A tryptophan, followed directly by a proline where a helix gives way to a loop, was the landmark of this site on the DUF982 domain-containing protein from Rhizobium. Glutamates lay on either side of it, and the binder facing them was an antibody Fv. All structures and binding outcomes here came from computation, not measurement.

Target sequence: MAQWWSKPVIVETRKTGDRLVISNSERAAEYMLSEWPTLEDGQAYKAAQKALQQSHDGKLEAEKAREAFLAALAEGEVFVFDE

Starting Fv: VH: EVQLVESGGGLVQPGGSLRLSCAASGFTLSNNRMNWVRQAPGKGLEWVGEISQNPISTTTHYAESVKGRFTISRDDSKNSLYLQMNSLKTEDTAVYYCARLHKVRGGGRYKGLIFDPWGQGTTVTVSS VL: DIVMTQTPLSLSVTPGQPASISCKSSQSVVSEAGYTRLNWVLQKPGQSPQRLIYEASNRDSGVPDRFSGSGSGTDFTLKISRVEAEDVGVYYCMQGLRLYTFGQGTKLEIK

HC and LC mark the antibody's heavy and light chains, each numbered sequentially, and residues without a chain label belong to the target. The starting Fv served as the first lead.

## Design 1: LC Ser31

LC p.Ser31Asn made the antibody less likely to bind, by the model. The CDR-L1 serine had hydrogen-bonded to Glu35. Asparagine can also donate such a bond but may have been too long for this spot, although the variant could not be placed reliably enough to tell.

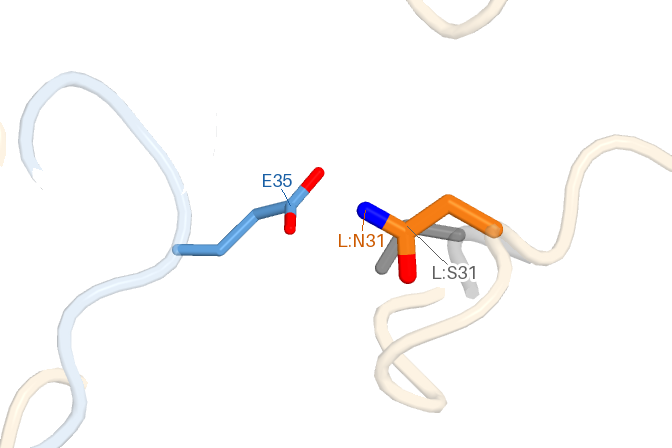
LC p.Ser31Asn beside Glu35, with the old side chain in gray, the new one in orange and target residues in blue. Each close-up shows one of several predicted models, with close polar atoms joined by dashes; the text counts only contacts that most of the models share.

## Design 2: LC Ala33

With LC p.Ala33Thr, the modelled interaction stayed about the same. Alanine had rested against Glu35 and used its backbone to hydrogen-bond with Arg14 and Glu35. Threonine lost the Arg14 bond, touched Thr13 and still engaged Glu35. Elsewhere, new contacts, including a salt bridge from LC Arg37 to Glu35, may have offset lost packing by HC Lys103 and HC Tyr110. Alanine was retained.

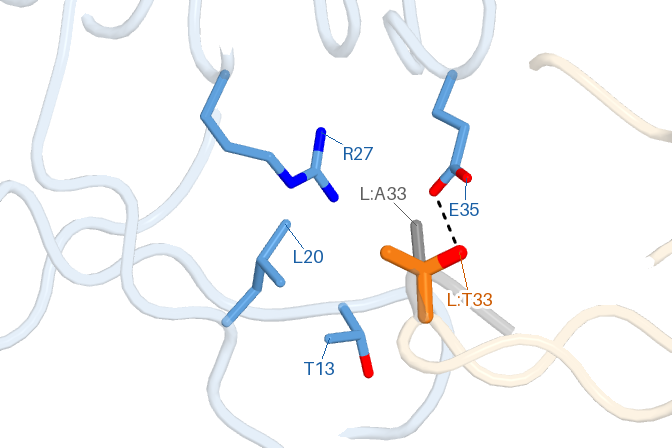
LC p.Ala33Thr with target residues Thr13, Leu20, Arg27 and Glu35.

## Design 3: HC Arg33

HC p.Arg33Ile was predicted to destabilize the complex. This CDR-H1 arginine had lain against the target's Leu33 and hydrogen-bonded to Ser34. Isoleucine has neither the reach nor a polar tip, a plausible explanation, though the variant's pose was uncertain.

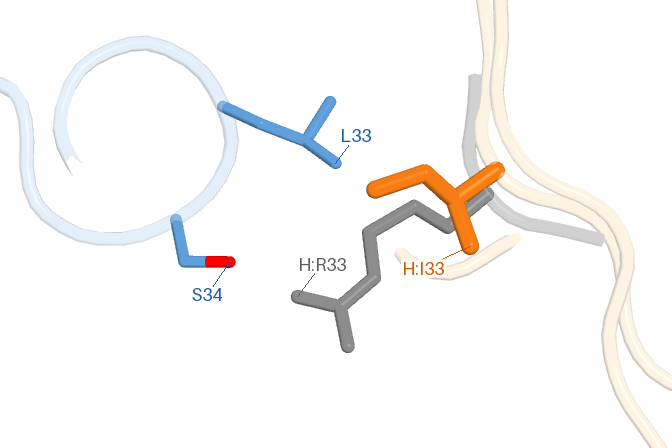
HC p.Arg33Ile laid onto the earlier pose, near target Leu33 and Ser34.

## Design 4: HC Pro55 and Ser57

HC p.Pro55Val + p.Ser57Arg made the modelled interaction much stronger, and this design became the current lead. In CDR-H2, proline had only grazed Gln49 and Gln53, while serine had no lasting contact. Valine settled against the helical residues Gln49 and Leu52, and arginine formed a salt bridge with Glu26.

HC Asn54 also gained a hydrogen bond to Glu30, while LC Ala33 lost its bond to Glu35. Nonpolar packing, charge pairing and release of proline's backbone constraint could all have helped, but neither substitution was tested alone.

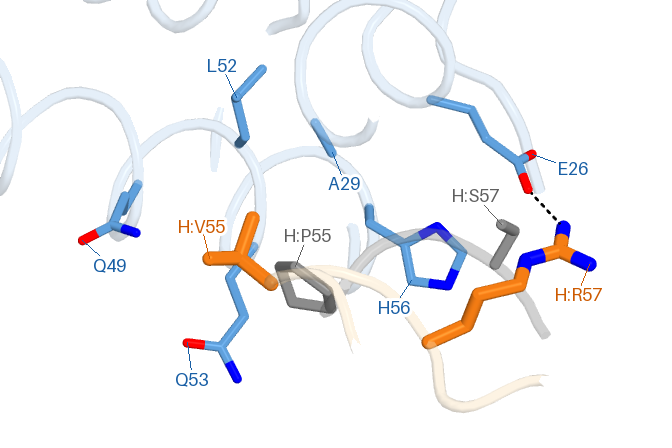
HC p.Pro55Val + p.Ser57Arg with target residues including Glu26, Gln49 and Leu52.

## Design 5: HC Tyr110

HC p.Tyr110Leu was predicted to stabilize the complex and was carried into the current lead. Like tyrosine, leucine in this CDR-H3 position lay across Glu35, Trp36 and Pro37, with a main-chain hydrogen bond to Pro37. It gave up tyrosine's bond to the Ser34 backbone. A smaller aliphatic group may have fitted the loop more comfortably, but no new contact accounted for the gain.

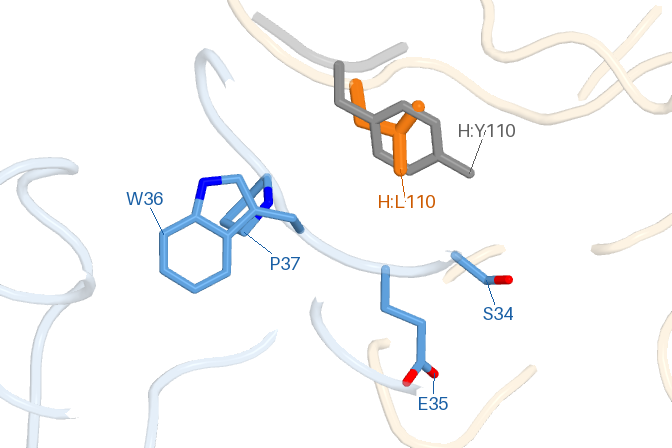
HC p.Tyr110Leu with the target stretch from Ser34 to Pro37.

## Design 6: HC Ile56 and LC Tyr35

The design carrying HC p.Ile56Tyr + LC p.Tyr35Gln was far less likely to bind than the current lead, by the model. The isoleucine had nestled against Ser25, Ala29 and His56, and the LC tyrosine against Arg14 and Glu35. No dependable pose emerged, so crowding at the first patch and loss of an aromatic face at the second both remained possible causes.

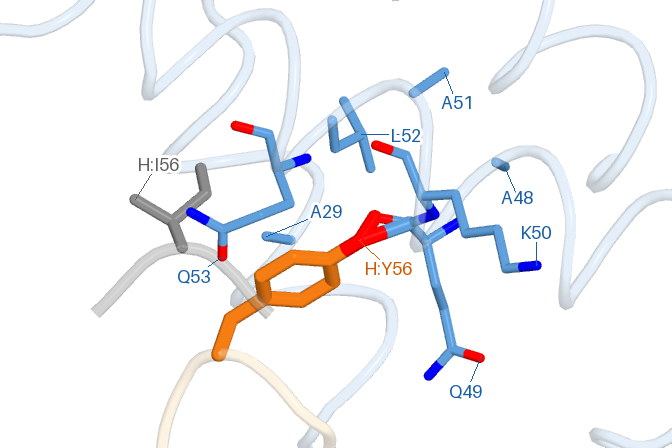
HC p.Ile56Tyr with target Ala29 and the stretch from Ala48 to Gln53.

## Design 7: HC Ser52 and Ile56

After HC p.Ser52Tyr + p.Ile56Glu, the modelled interaction got much weaker. Tyrosine leaned on Leu33, which serine had only brushed, but glutamate kept none of isoleucine's contacts. HC Asn54 lost its hold on Ala29 and Glu30, and HC Arg33 came off Leu33, while HC Arg57 picked up Asp57. A charge on the formerly nonpolar contact may have displaced the loop, though the bulky tyrosine could have contributed.

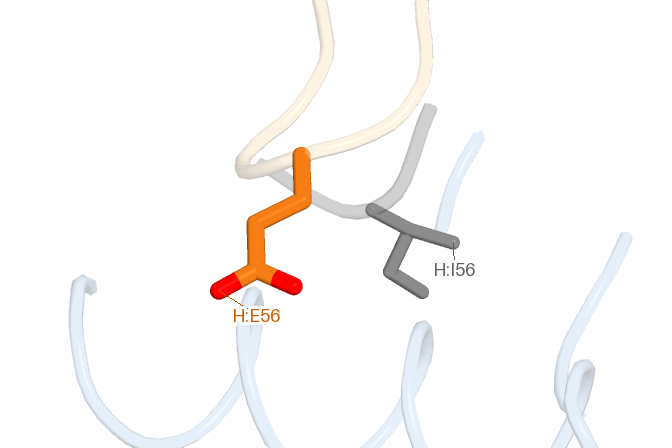
HC p.Ile56Glu with the old binder laid onto the new pose and no target residue near enough to draw.

## Design 8: HC Arg105

HC p.Arg105Phe left the antibody about as likely to bind, by the model. Arginine had made a salt bridge with Glu40 and a hydrogen bond to the Thr38 backbone. Phenylalanine instead spread over Thr38, Leu39 and Glu40, while HC Lys103 and LC Arg37 added contacts. These gains apparently made up for the lost polar bonds, and the current lead kept arginine.

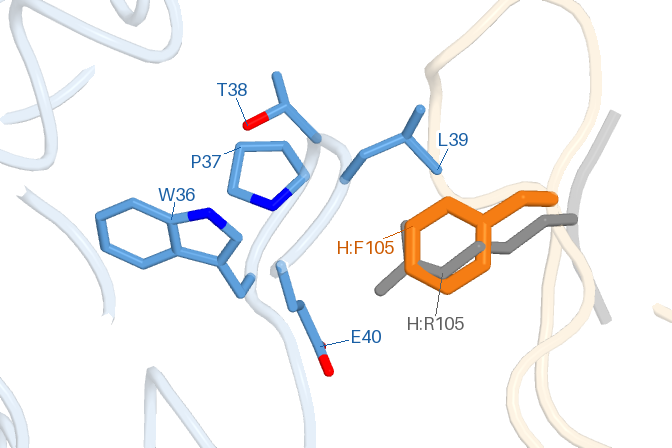
HC p.Arg105Phe beside the target loop from Trp36 to Glu40.

## Design 9: HC Arg57 and Leu113

Together, HC p.Arg57Tyr + p.Leu113Glu were predicted to leave the complex about as stable, and neither was adopted. Tyrosine replaced the Glu26 salt bridge with packing against the same residue. HC position 113 only skimmed Ser34 with either side chain, while HC Arg33 traded its earlier contacts for packing on Ser34. The Glu26 charge pair therefore seemed replaceable, at least in this combination.

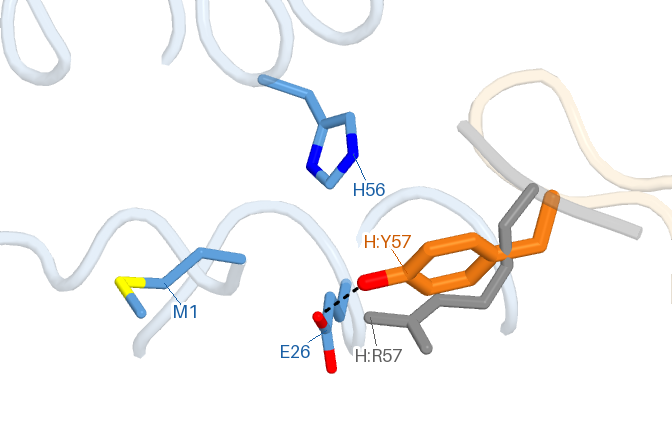
HC p.Arg57Tyr with target Met1, Glu26 and His56.

## Design 10: HC Val55

HC p.Val55Lys was predicted to destabilize the complex severely. Valine had fitted against Gln49 and Leu52, whereas the lysine variant had no trustworthy placement. A long, charged side chain was probably costly to accommodate against a leucine.

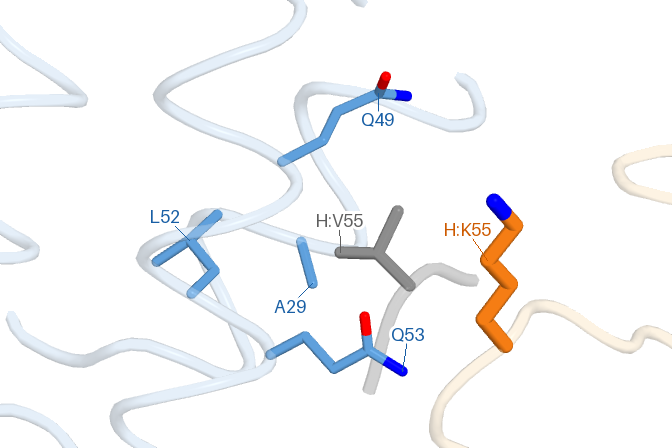
HC p.Val55Lys laid onto the earlier pose, with Ala29, Gln49, Leu52 and Gln53.

## Design 11: HC Ile56

On its own, HC p.Ile56Asn made the modelled interaction far weaker. The packing on Ser25, Ala29 and His56 gave way to a glancing touch on Gln53. HC Asn54 also lost Ala29, Glu30 and Leu33, and HC Arg57 gained contacts with Gln53 and Asp57. Since asparagine is not much smaller than isoleucine, this suggested that nonpolar character and branched shape helped seat the whole loop.

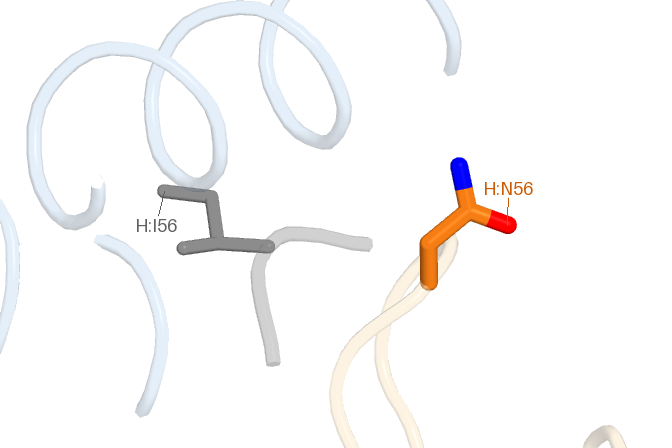
HC p.Ile56Asn with the old binder overlaid on the new pose and no target residue within drawing range.

## Design 12: HC Asn31

HC p.Asn31Leu made little difference to the modelled interaction and was not kept. Asparagine had scarcely reached Leu33, and leucine found no consistent partner. This CDR-H1 position seemed too peripheral for added hydrophobicity to pay off.

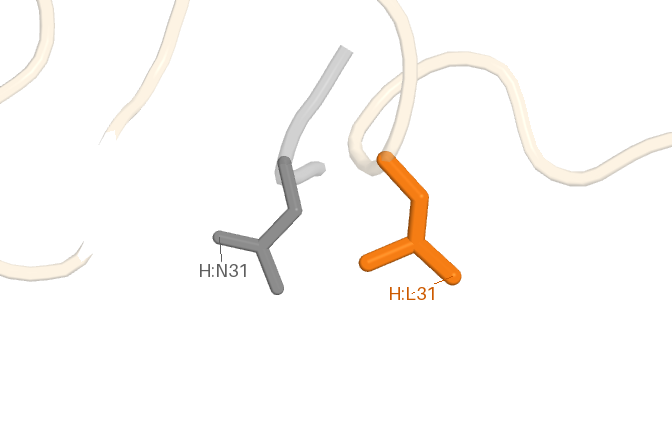
HC p.Asn31Leu, with no target residue close enough to show.

## Design 13: LC Glu32

With LC p.Glu32Asp, binding was about equally likely, by the model. The shorter acid preserved both the Leu20 contact and the Arg27 salt bridge, which probably explained the tie. It also sat near the like charge of Glu35, with no evident net cost. Glutamate stayed.

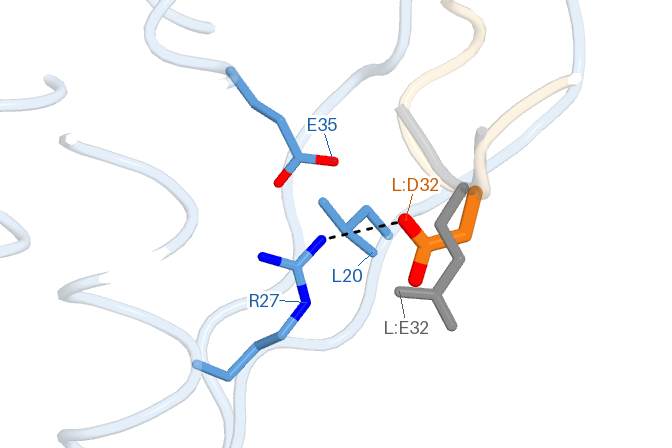
LC p.Glu32Asp among target Leu20, Arg27 and Glu35.

## Design 14: HC Leu110 and LC Tyr35

HC p.Leu110Asp + LC p.Tyr35Ala left the antibody much less likely to bind, by the model. Aspartate abandoned the Glu35 to Pro37 stretch and only grazed Arg14, while alanine kept Arg14 but lost Glu35. HC Arg105 let go of Thr38 and Glu40, and HC Lys111 met Arg14 and Pro37, suggesting that CDR-H3 had shifted. Repulsion from the acidic loop was a plausible cause, but could not be separated from removal of the LC ring.

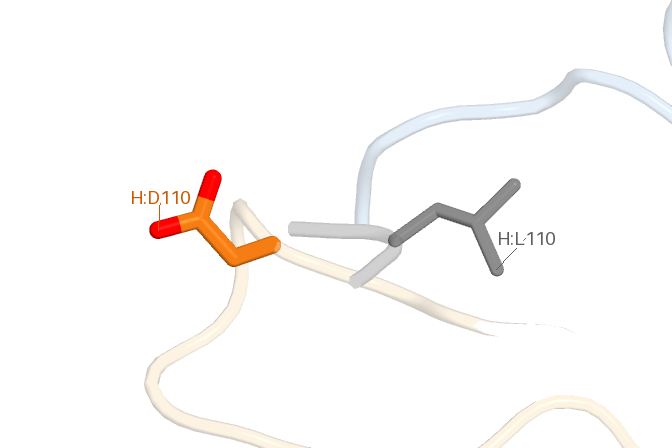
HC p.Leu110Asp with the old binder laid onto the new pose and no target residue near enough to appear.

## Design 15: HC Ile56 and Arg105

The modelled interaction weakened sharply with HC p.Ile56Asn + p.Arg105Asn. The original residues had held the Ala29 patch and the Glu40 loop respectively, and the variant's binding mode was unresolved. HC p.Ile56Asn had caused a large drop alone, so it was probably sufficient here, leaving the other asparagine's effect unknown.

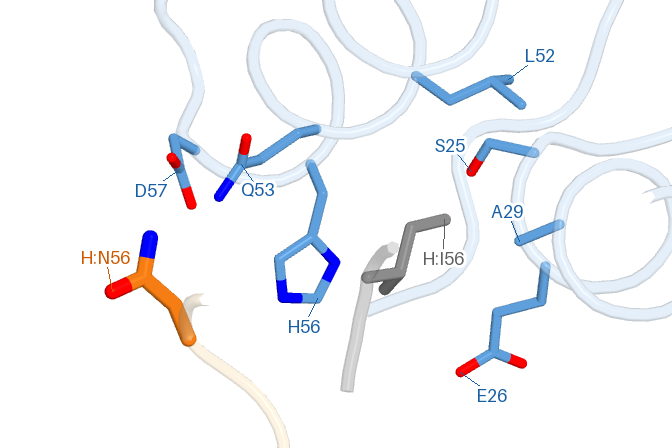
HC p.Ile56Asn laid onto the earlier pose, with target residues including Ser25, Ala29 and His56.

## The final design and what the predictions favored

The best overall was design 5, carrying HC p.Pro55Val + p.Ser57Arg + p.Tyr110Leu with an unchanged LC. By the model, it was far more likely to bind than the starting Fv, and its interface was predicted with confidence.

Final Fv: VH: EVQLVESGGGLVQPGGSLRLSCAASGFTLSNNRMNWVRQAPGKGLEWVGEISQNVIRTTTHYAESVKGRFTISRDDSKNSLYLQMNSLKTEDTAVYYCARLHKVRGGGRLKGLIFDPWGQGTTVTVSS VL: DIVMTQTPLSLSVTPGQPASISCKSSQSVVSEAGYTRLNWVLQKPGQSPQRLIYEASNRDSGVPDRFSGSGSGTDFTLKISRVEAEDVGVYYCMQGLRLYTFGQGTKLEIK

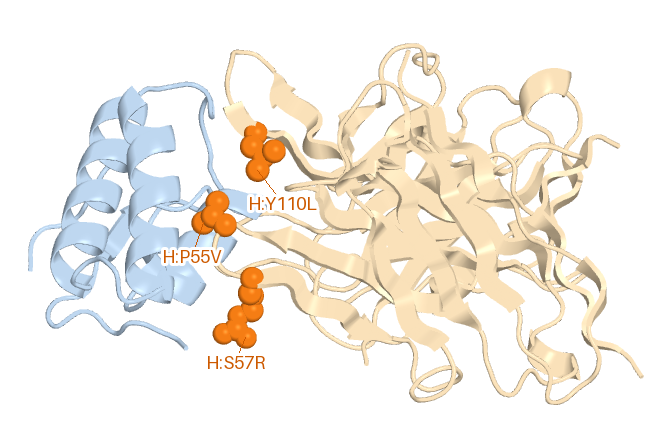
The whole final complex, with the target in pale blue, the binder in pale orange and side chains that differ from the start as orange spheres.

The predictions favored branched aliphatic side chains at the key packing positions: HC Val55 against Gln49 and Leu52, HC Ile56 against Ser25, Ala29 and His56, and HC Leu110 across Glu35, Trp36 and Pro37. They also favored keeping the hydrogen-bond donors HC Arg33 and LC Ser31. LC Tyr35 looked prudent to retain, though it was never changed alone.

The surrounding salt bridges appeared more forgiving. Arginine or an aromatic ring served at HC 57 and HC 105, facing Glu26 and Glu40, and either acid served at LC 32, facing Arg27. The changes to avoid, by the model, were charged or strongly polar side chains at HC 55 and HC 56 and, on the less direct evidence of paired substitutions, a bulky ring at HC 56 or an acid at HC 110.